# Fitting a nanobody to an acidic and aromatic surface

How does a protein grip a surface where carboxylates lie among aromatic rings? The rings can be covered by nonpolar side chains, but an acid stripped of its water needs a hydrogen bond or a countercharge in return. That was the problem posed by a mostly helical site on a DUF1801 domain-containing protein from Staphylococcus.

The target sequence was: MESTDVIVQKNGTFILGFSKAKPHFAVAPEKHTLDTFAKEIEKTGYQMTKMFMKIKWTDEVNYTLLYDIIDFNIHDKKDSRFFWRQ

The starting binder was a nanobody of 119 residues: QVQLQESGGGLVQSGGSLRLSCAASRNSSGFHPGGWYRQAPGNQRELVASIYSNGYTHYVDSVKGRFTISRDIAENTVYLQMNSLNPEDTAVYYCKGRFEEYGRYYYYWGKGTQVTVSS

Backbone model:
């Protein structure tokens, strides 16, 4: 199991994490955001756990979904005083 | 390049309503997400509302229950319905959009529309 490779943050708060494994890379945007976009993630066919979605190296990357997830976290966590959602 | 044009601003009495529109200059297979921001004199531009490609909406606390963001995908247009306006809503309102160009994604701002709420 590979470790988390990249963390994206803004104004002291976590926005998005990436980690790689042999068959895929995992995208970790926190549980709240996965829940918010669950139906759209399902439409892509990506596997989803409670904490990440998995994009196989053979999958087409849905950049619209990724940008929406990033923008949503920036907006929703605009006033956050914590690195993680509480 | 993409041009965003706001319309629907104006002068309105407290308690009144306005509907803002933001039209994109080209077909928006790449108009993601739509959002409204506002800037009062001497302040920084602040988020008001966003709509994402999945249809989810986000509002700042000060406008929840009074403002509604919506989108007409076929018309490349994002709307902001503003009800129960009060003088603290006075600002220049800007729309913001994300567009795909040559395999890259870019954010564009409109030129702004003035909203003035009198007591």
């Amino acid at each position: 199991m590979e470790s988390t490779d990249v963390i994206v943050q803004k104004n002291g708060t976590f926005i998005l994490g990436f980690s790689k494994a042999k068959p895929h890379f995992a995208v970790a945007p926190e549980k709240h955001t996965l829940d918010t976009f669950a139906k759209e993630i399902e439409k892509t066919g990506y596997q989803m756990t409670k904490m990440f979605m998995k994009i196989k190296w053979t999958d087409e990357v849905n950049y619209t979904l990724l940008y929406d997830i990033i923008d949503f976290n920036i907006h929703d966590k605009k006033d956050s005083r914590f690195f993680w959602r509480q | 390049q993409v041009q965003l044009q706001e319309s629907g601003g104006g002068l309105v009495q407290s308690g009144g309503s306005l509907r803002l529109s933001c039209a994109a200059s080209r077909n928006s297979s790449g108009f993601h997400p739509g959002g409204w921001y506002r800037q009062a004199p001497g302040n920084q531009r602040e988020l008001v509302a966003s709509i994402y490609s999945n249809g989810y909406t986000h509002y700042v606390d000060s406008v929840k229950g009074r403002f509604t963001i919506s989108r007409d995908i076929a018309e490349n247009t994002v709307y902001l319905q503003m009800n129960s306006l009060n003088p603290e809503d006075t600002a220049v309102y800007y729309c913001k959009g994300r567009f795909e160009e040559y395999g890259r994604y870019y954010y564009y701002w409109g030129k702004g529309t003035q909203v003035t709420v009198s007591s």

All structures and binding effects here were predicted by computation, and none is an experimental finding. Residues are numbered sequentially along each chain, without an antibody numbering scheme. Each trial edited the best design so far, which we will call the template, and was judged against it.

## The CDR3 side of the site

In the first trial, with lysine in place of Arg98 in CDR3, the binder was predicted to underperform the template. The arginine had rested against the target's Tyr67 while forming salt bridges to Asp68 and Asp71. Lysine kept the bridges but lost the ring contact, and binder His58 parted from target Asp76. Charge alone was apparently not enough, perhaps because a flat guanidinium group fits beside a ring better than an amine does.

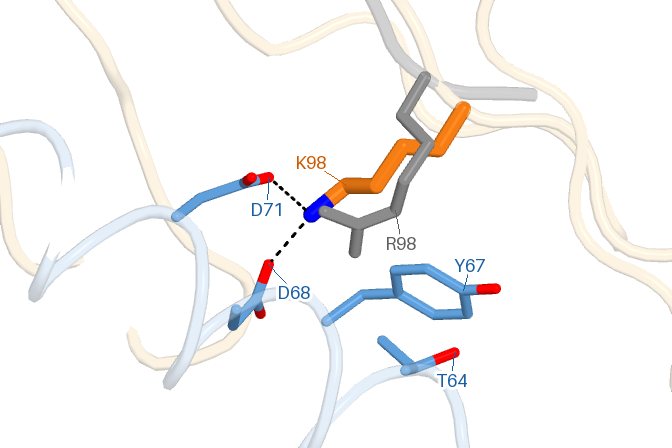
Lysine in place of Arg98 near target Thr64, Tyr67, Asp68 and Asp71, with the old side chain gray, the new one orange and target residues blue. Here and below, any dashes link polar atoms that lie close in one sampled model; some don't hold up in repeat predictions, and the text doesn't count them.

Glutamine in place of His32 in CDR1, together with leucine in place of Tyr105 in CDR3, left the predicted hold about as it was. Glutamine only grazed target Thr64, where histidine had packed, and leucine kept target Tyr67 but gave up Tyr63. Binder Tyr107 stopped packing against target Asp71, while binder Glu100 settled against Tyr63 and Tyr67, possibly offsetting the losses. Neither edit was kept.

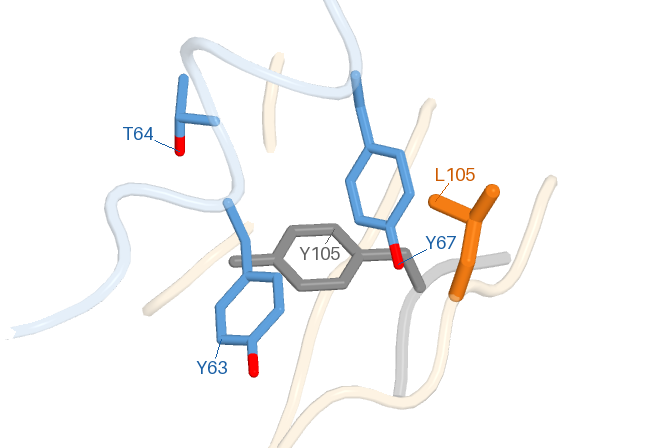
Leucine in place of Tyr105, beside target Tyr63, Thr64 and Tyr67.

## CDR2 and the surroundings of target His75

With glutamate in place of Ser53 and serine in place of Tyr56, both in CDR2, the modelled association was less favorable than the template's. Ser53 had hydrogen-bonded to target Asp68 through backbone and side chain alike. Glutamate retained only the backbone bond and lay against Thr64 and Asp68, putting acid beside acid. The small serine at 56 scarcely reached target Thr36, on which tyrosine had rested, and binder Tyr107 lost its packing against Asp71. Either edit could have been responsible.

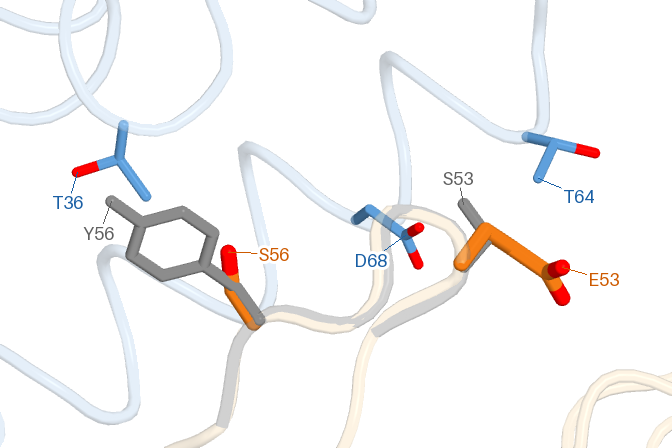
Glutamate in place of Ser53 and serine in place of Tyr56, with target Thr36, Thr64 and Asp68.

Next came tyrosine in place of His58 in CDR2, and the binder was predicted to perform like the template. Tyrosine preserved the packing against target His75 and Asp76 and added a hydrogen bond to the His75 backbone. In the binder's framework, Tyr37 also bonded to His75, and Val60 met target Lys78. The contacts did not explain why these gains brought no advantage, and His58 stayed.

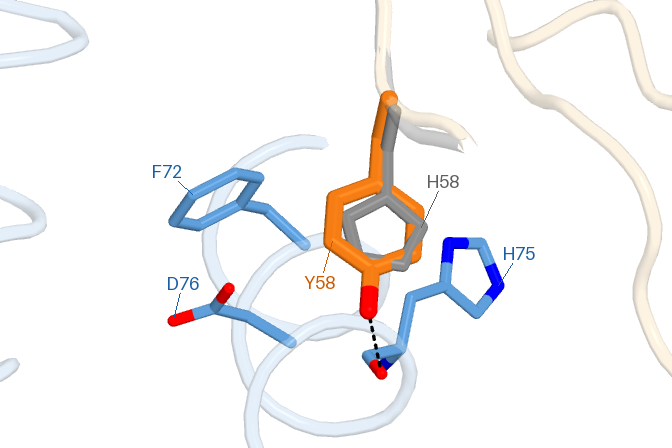
Tyrosine in place of His58, near target Phe72, His75 and Asp76.

Tyrosine in place of Pro33 in CDR1 tightened the predicted hold. Proline had merely brushed target Asp68 and Asp71, whereas the larger ring reached His75. Binder His32 and His58 gained hydrogen bonds to target Thr64 and Asp76 respectively, although binder Tyr52 lost touch with target Phe37. The benefit may have come from covering His75, from settling the neighboring residues, or from both. This design became the template.

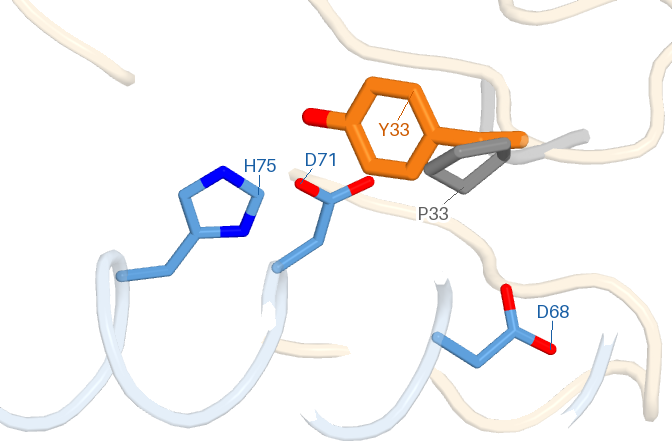
Tyrosine in place of Pro33, with target Asp68, Asp71 and His75.

## Where CDR2 meets target Phe37 and Glu40

For the binder carrying leucine in place of Asn54, the computed association was disfavored relative to the template. Asparagine had lain against target Phe37 and Glu40. Leucine touched only Glu40, and binder His58 lost its packing against target His75 and Asp76. A purely nonpolar side chain was plausibly a poor neighbor for the carboxylate.

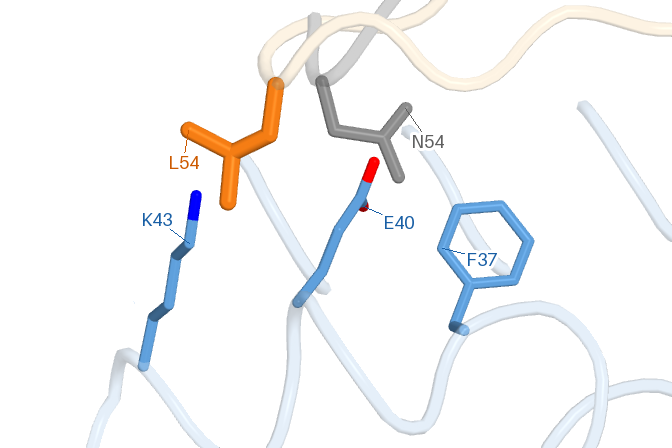
Leucine in place of Asn54, near target Phe37, Glu40 and Lys43.

With arginine in place of Tyr52 and aspartate in place of Asn54, the binder was predicted to fall far short of the template. It could not be placed reliably on the target, so we have only the old contacts to reason from. Tyr52 had spread across target Asp68, Asp71, Phe72 and His75, hydrogen-bonding to the last. Losing that ring could have been costly, as could bringing an acid close to target Glu40, and this trial did not separate the two.

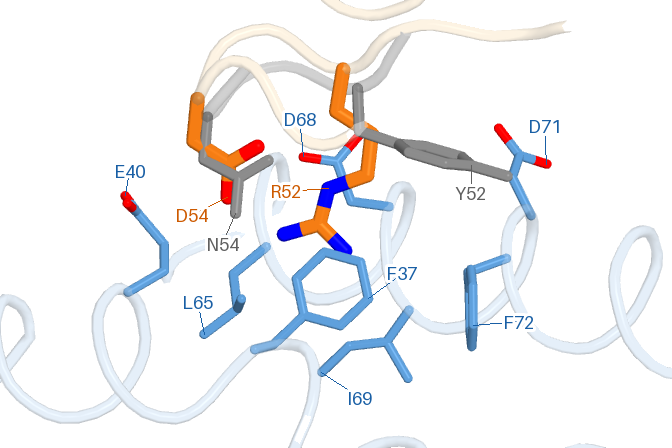
Arginine in place of Tyr52 and aspartate in place of Asn54, laid onto the template's pose, with target Phe37, Glu40, Leu65, Asp68, Ile69, Asp71 and Phe72.

Histidine in place of Asn54, together with methionine in place of Tyr56, made the modelled grip tighter. In this model histidine gave up target Phe37 but hydrogen-bonded to Glu40. Methionine kept the tyrosine's contacts with target Thr36 and Phe72 and picked up Phe37. The pair seemed to divide the work, with a polar ring for the acid and a flexible nonpolar chain for the aromatic patch. Both edits entered the template.

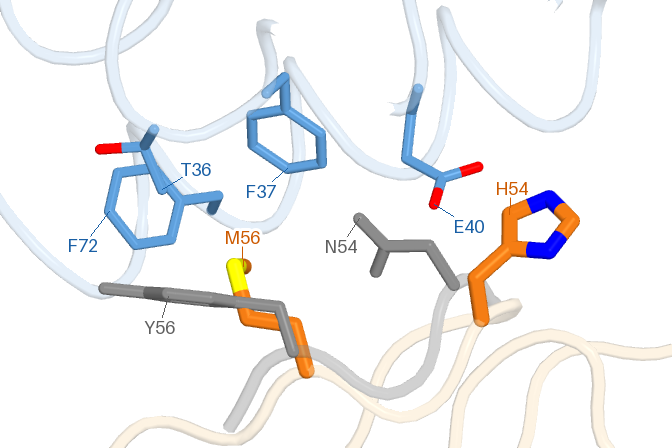
Histidine in place of Asn54 and methionine in place of Tyr56, with target Thr36, Phe37, Glu40 and Phe72.

## Around target Asp71 and Phe72

For the binder with leucine in place of Met56 and tyrosine in place of Arg98, the predicted association was far less favorable than the template's. No dependable binding geometry emerged. Tyrosine could not supply the arginine's salt bridges to target Asp68 and Asp71, and branched leucine may have fitted less easily among Thr36, Phe37 and Phe72. The share of each edit remained unknown.

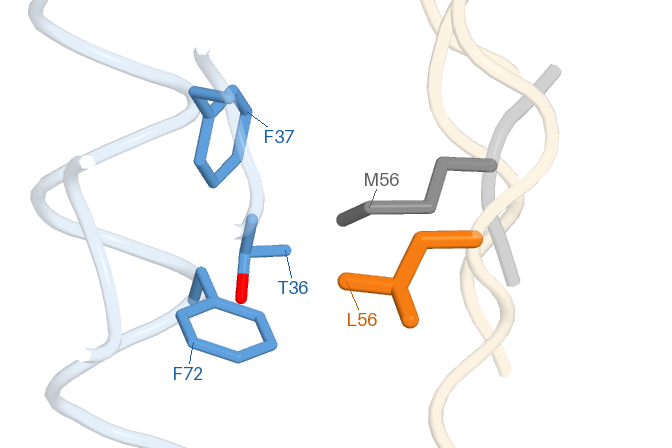
Leucine in place of Met56, beside target Thr36, Phe37 and Phe72.

When phenylalanine in place of Tyr107 was assessed, the binder was predicted to underperform the template by a wide margin. This CDR3 tyrosine had packed against target Asp71 and hydrogen-bonded to it. Removing just its hydroxyl left the binder's position uncertain, which suggested that the acid depended on this hydrogen-bond donor.

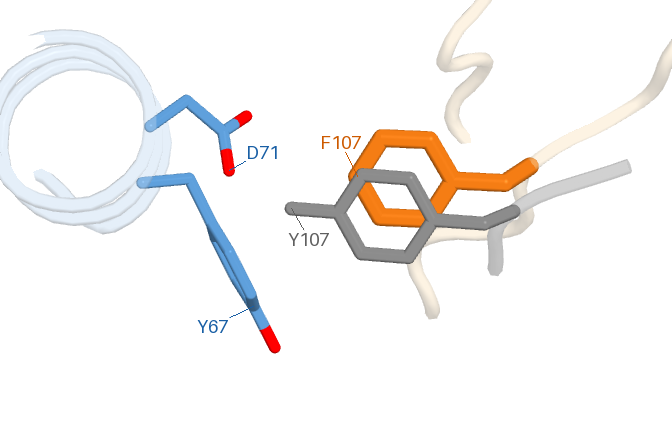
Phenylalanine in place of Tyr107, near target Tyr67 and Asp71.

Arginine in place of Tyr105, combined with phenylalanine in place of Tyr107, left the predicted hold looser than the template's. This time the complex was defined: Phe107 lay against target Asp71, and Arg105 formed a salt bridge to that acid, perhaps partly replacing the missing hydroxyl. Position 105 still touched target Tyr67 but lost Tyr63 and its hydrogen bond to Thr64. Binder His32 also lost its bond to Thr64, which binder Glu100 now engaged, and Arg98 bonded to the Tyr67 backbone. The template stood.

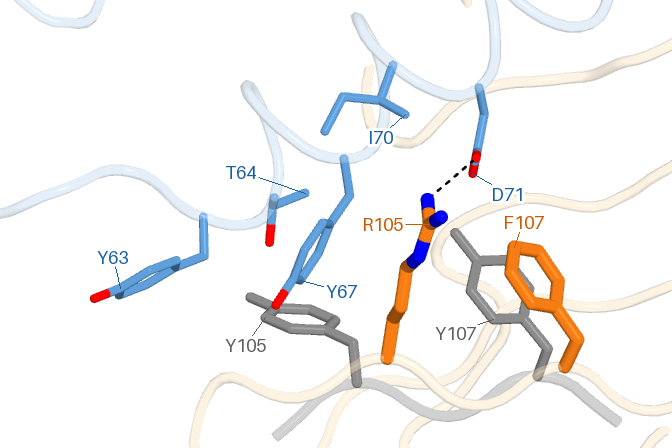
Arginine in place of Tyr105 and phenylalanine in place of Tyr107, with target Tyr63, Thr64, Tyr67, Ile70 and Asp71.

## Polar contacts at target His75 and Thr64

With glycine in place of Ser50 in CDR2, the computed association was disfavored relative to the template. Serine had hydrogen-bonded to target His75, whereas glycine made no lasting contact, and binder His58 slipped off target Phe72. The missing hydroxyl was the simplest explanation, though a more flexible backbone may have contributed.

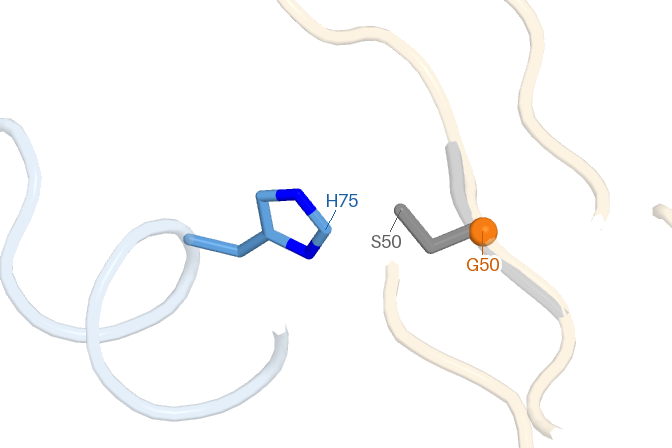
Glycine in place of Ser50, beside target His75.

Given asparagine in place of His32 in CDR1, the binder was predicted to outperform the template. Old and new residues both hydrogen-bonded to target Thr64, so the visible difference lay nearby, where binder Tyr105 gained a bond to the Thr64 backbone. The smaller amide may have given that tyrosine room to settle. Asn32 was carried forward.

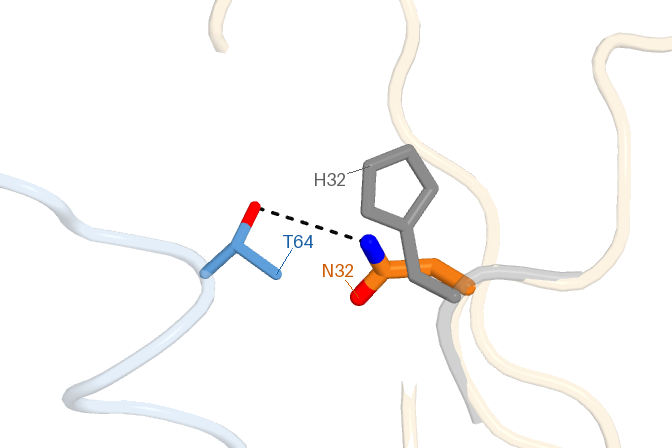
Asparagine in place of His32, beside target Thr64.

## CDR3 against target Tyr67, Asp68 and Asp71

Proline in place of Arg98, along with isoleucine in place of Tyr105, left the expected hold far looser. The model found no trustworthy arrangement of the two proteins. The edits removed the charge facing target Asp68 and Asp71, as well as the ring that had covered Tyr63, Thr64 and Tyr67. Proline may also have distorted the loop.

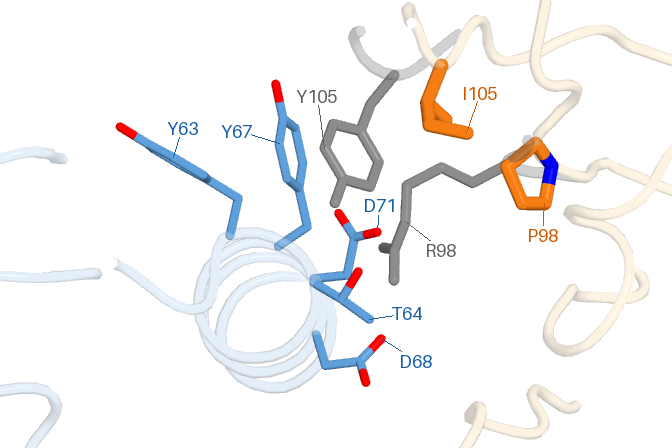
Proline in place of Arg98 and isoleucine in place of Tyr105, laid onto the template's pose, with target Tyr63, Thr64, Tyr67, Asp68 and Asp71.

For the binder carrying arginine in place of Tyr107, the modelled association was strongly disfavored relative to the template. Arginine did form a salt bridge with target Asp71, but the tyrosine's packing against Tyr67 and Asp71 was gone, and binder Val60 left target Lys78. Taken with the phenylalanine result, this suggested that position 107 needed ring and hydroxyl together.

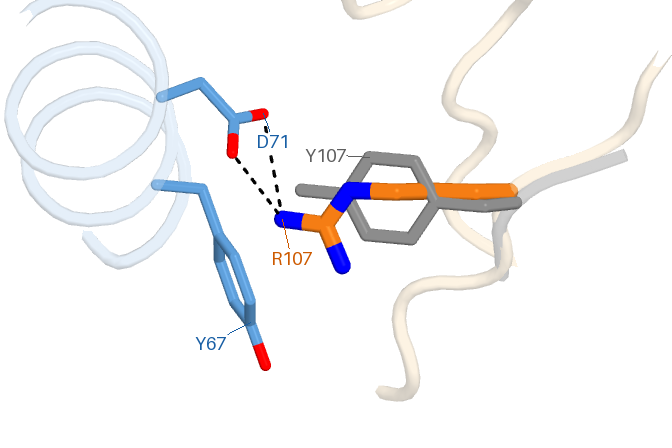
Arginine in place of Tyr107, near target Tyr67 and Asp71.

With glutamine in place of Arg98, the binder was predicted to do far worse than the template. Its placement on the target was unresolved. Arginine had paired with target Asp68 and Asp71, leaned on Tyr67 and bonded to its backbone. Glutamine is shorter and neutral, and since lysine had cost less on an earlier template, the charge probably mattered most, with arginine's shape adding to it.

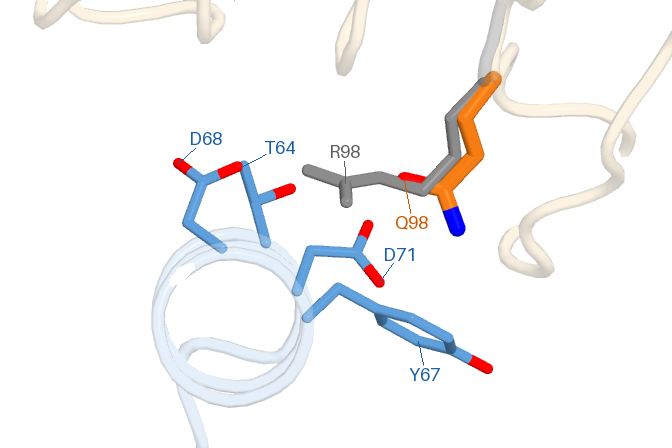
Glutamine in place of Arg98, laid onto the template's pose, with target Thr64, Tyr67, Asp68 and Asp71.

## The interface as a whole

The best design carried asparagine in place of His32, tyrosine in place of Pro33, histidine in place of Asn54 and methionine in place of Tyr56. It was predicted to bind far better than the starting nanobody, and its interface was modelled with confidence.

Its sequence was: QVQLQESGGGLVQSGGSLRLSCAASRNSSGFNYGGWYRQAPGNQRELVASIYSHGMTHYVDSVKGRFTISRDIAENTVYLQMNSLNPEDTAVYYCKGRFEEYGRYYYYWGKGTQVTVSS

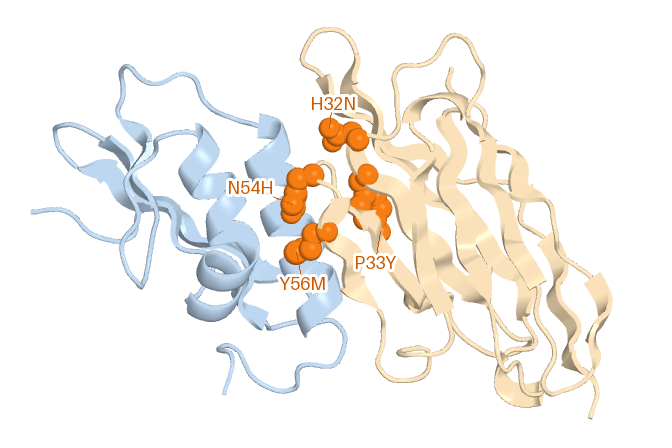
The whole final complex, with the target pale blue, the binder pale orange and the side chains that differ from the start as orange spheres.

So what did this target want from a binder? At its Asp68 and Asp71, the predictions favored arginine at binder position 98 and tyrosine at 107, supplying charge, hydrogen bonds and flat surfaces together. Around target His75, they favored serine at 50 and tyrosine at 33, and beside target Thr64, a compact asparagine at 32. Binder Tyr52, Ser53 and Tyr105 also carried the modelled interface, although they were only ever edited alongside other positions.

Toward target Phe37 and Glu40, the predictions favored polar His54 and flexible Met56 as a pair. The histidine's hydrogen bond to Glu40 was absent from the final model, so that detail was less certain than the packing. Position 58 accepted either histidine or tyrosine.

The edits to avoid, by these predictions, were those that removed the charge at 98, the ring or hydroxyl at 107, or the hydroxyl at 50, and the one that put nonpolar leucine at 54. Even on this acidic surface, a new salt bridge was not predicted to make up for a well-seated tyrosine.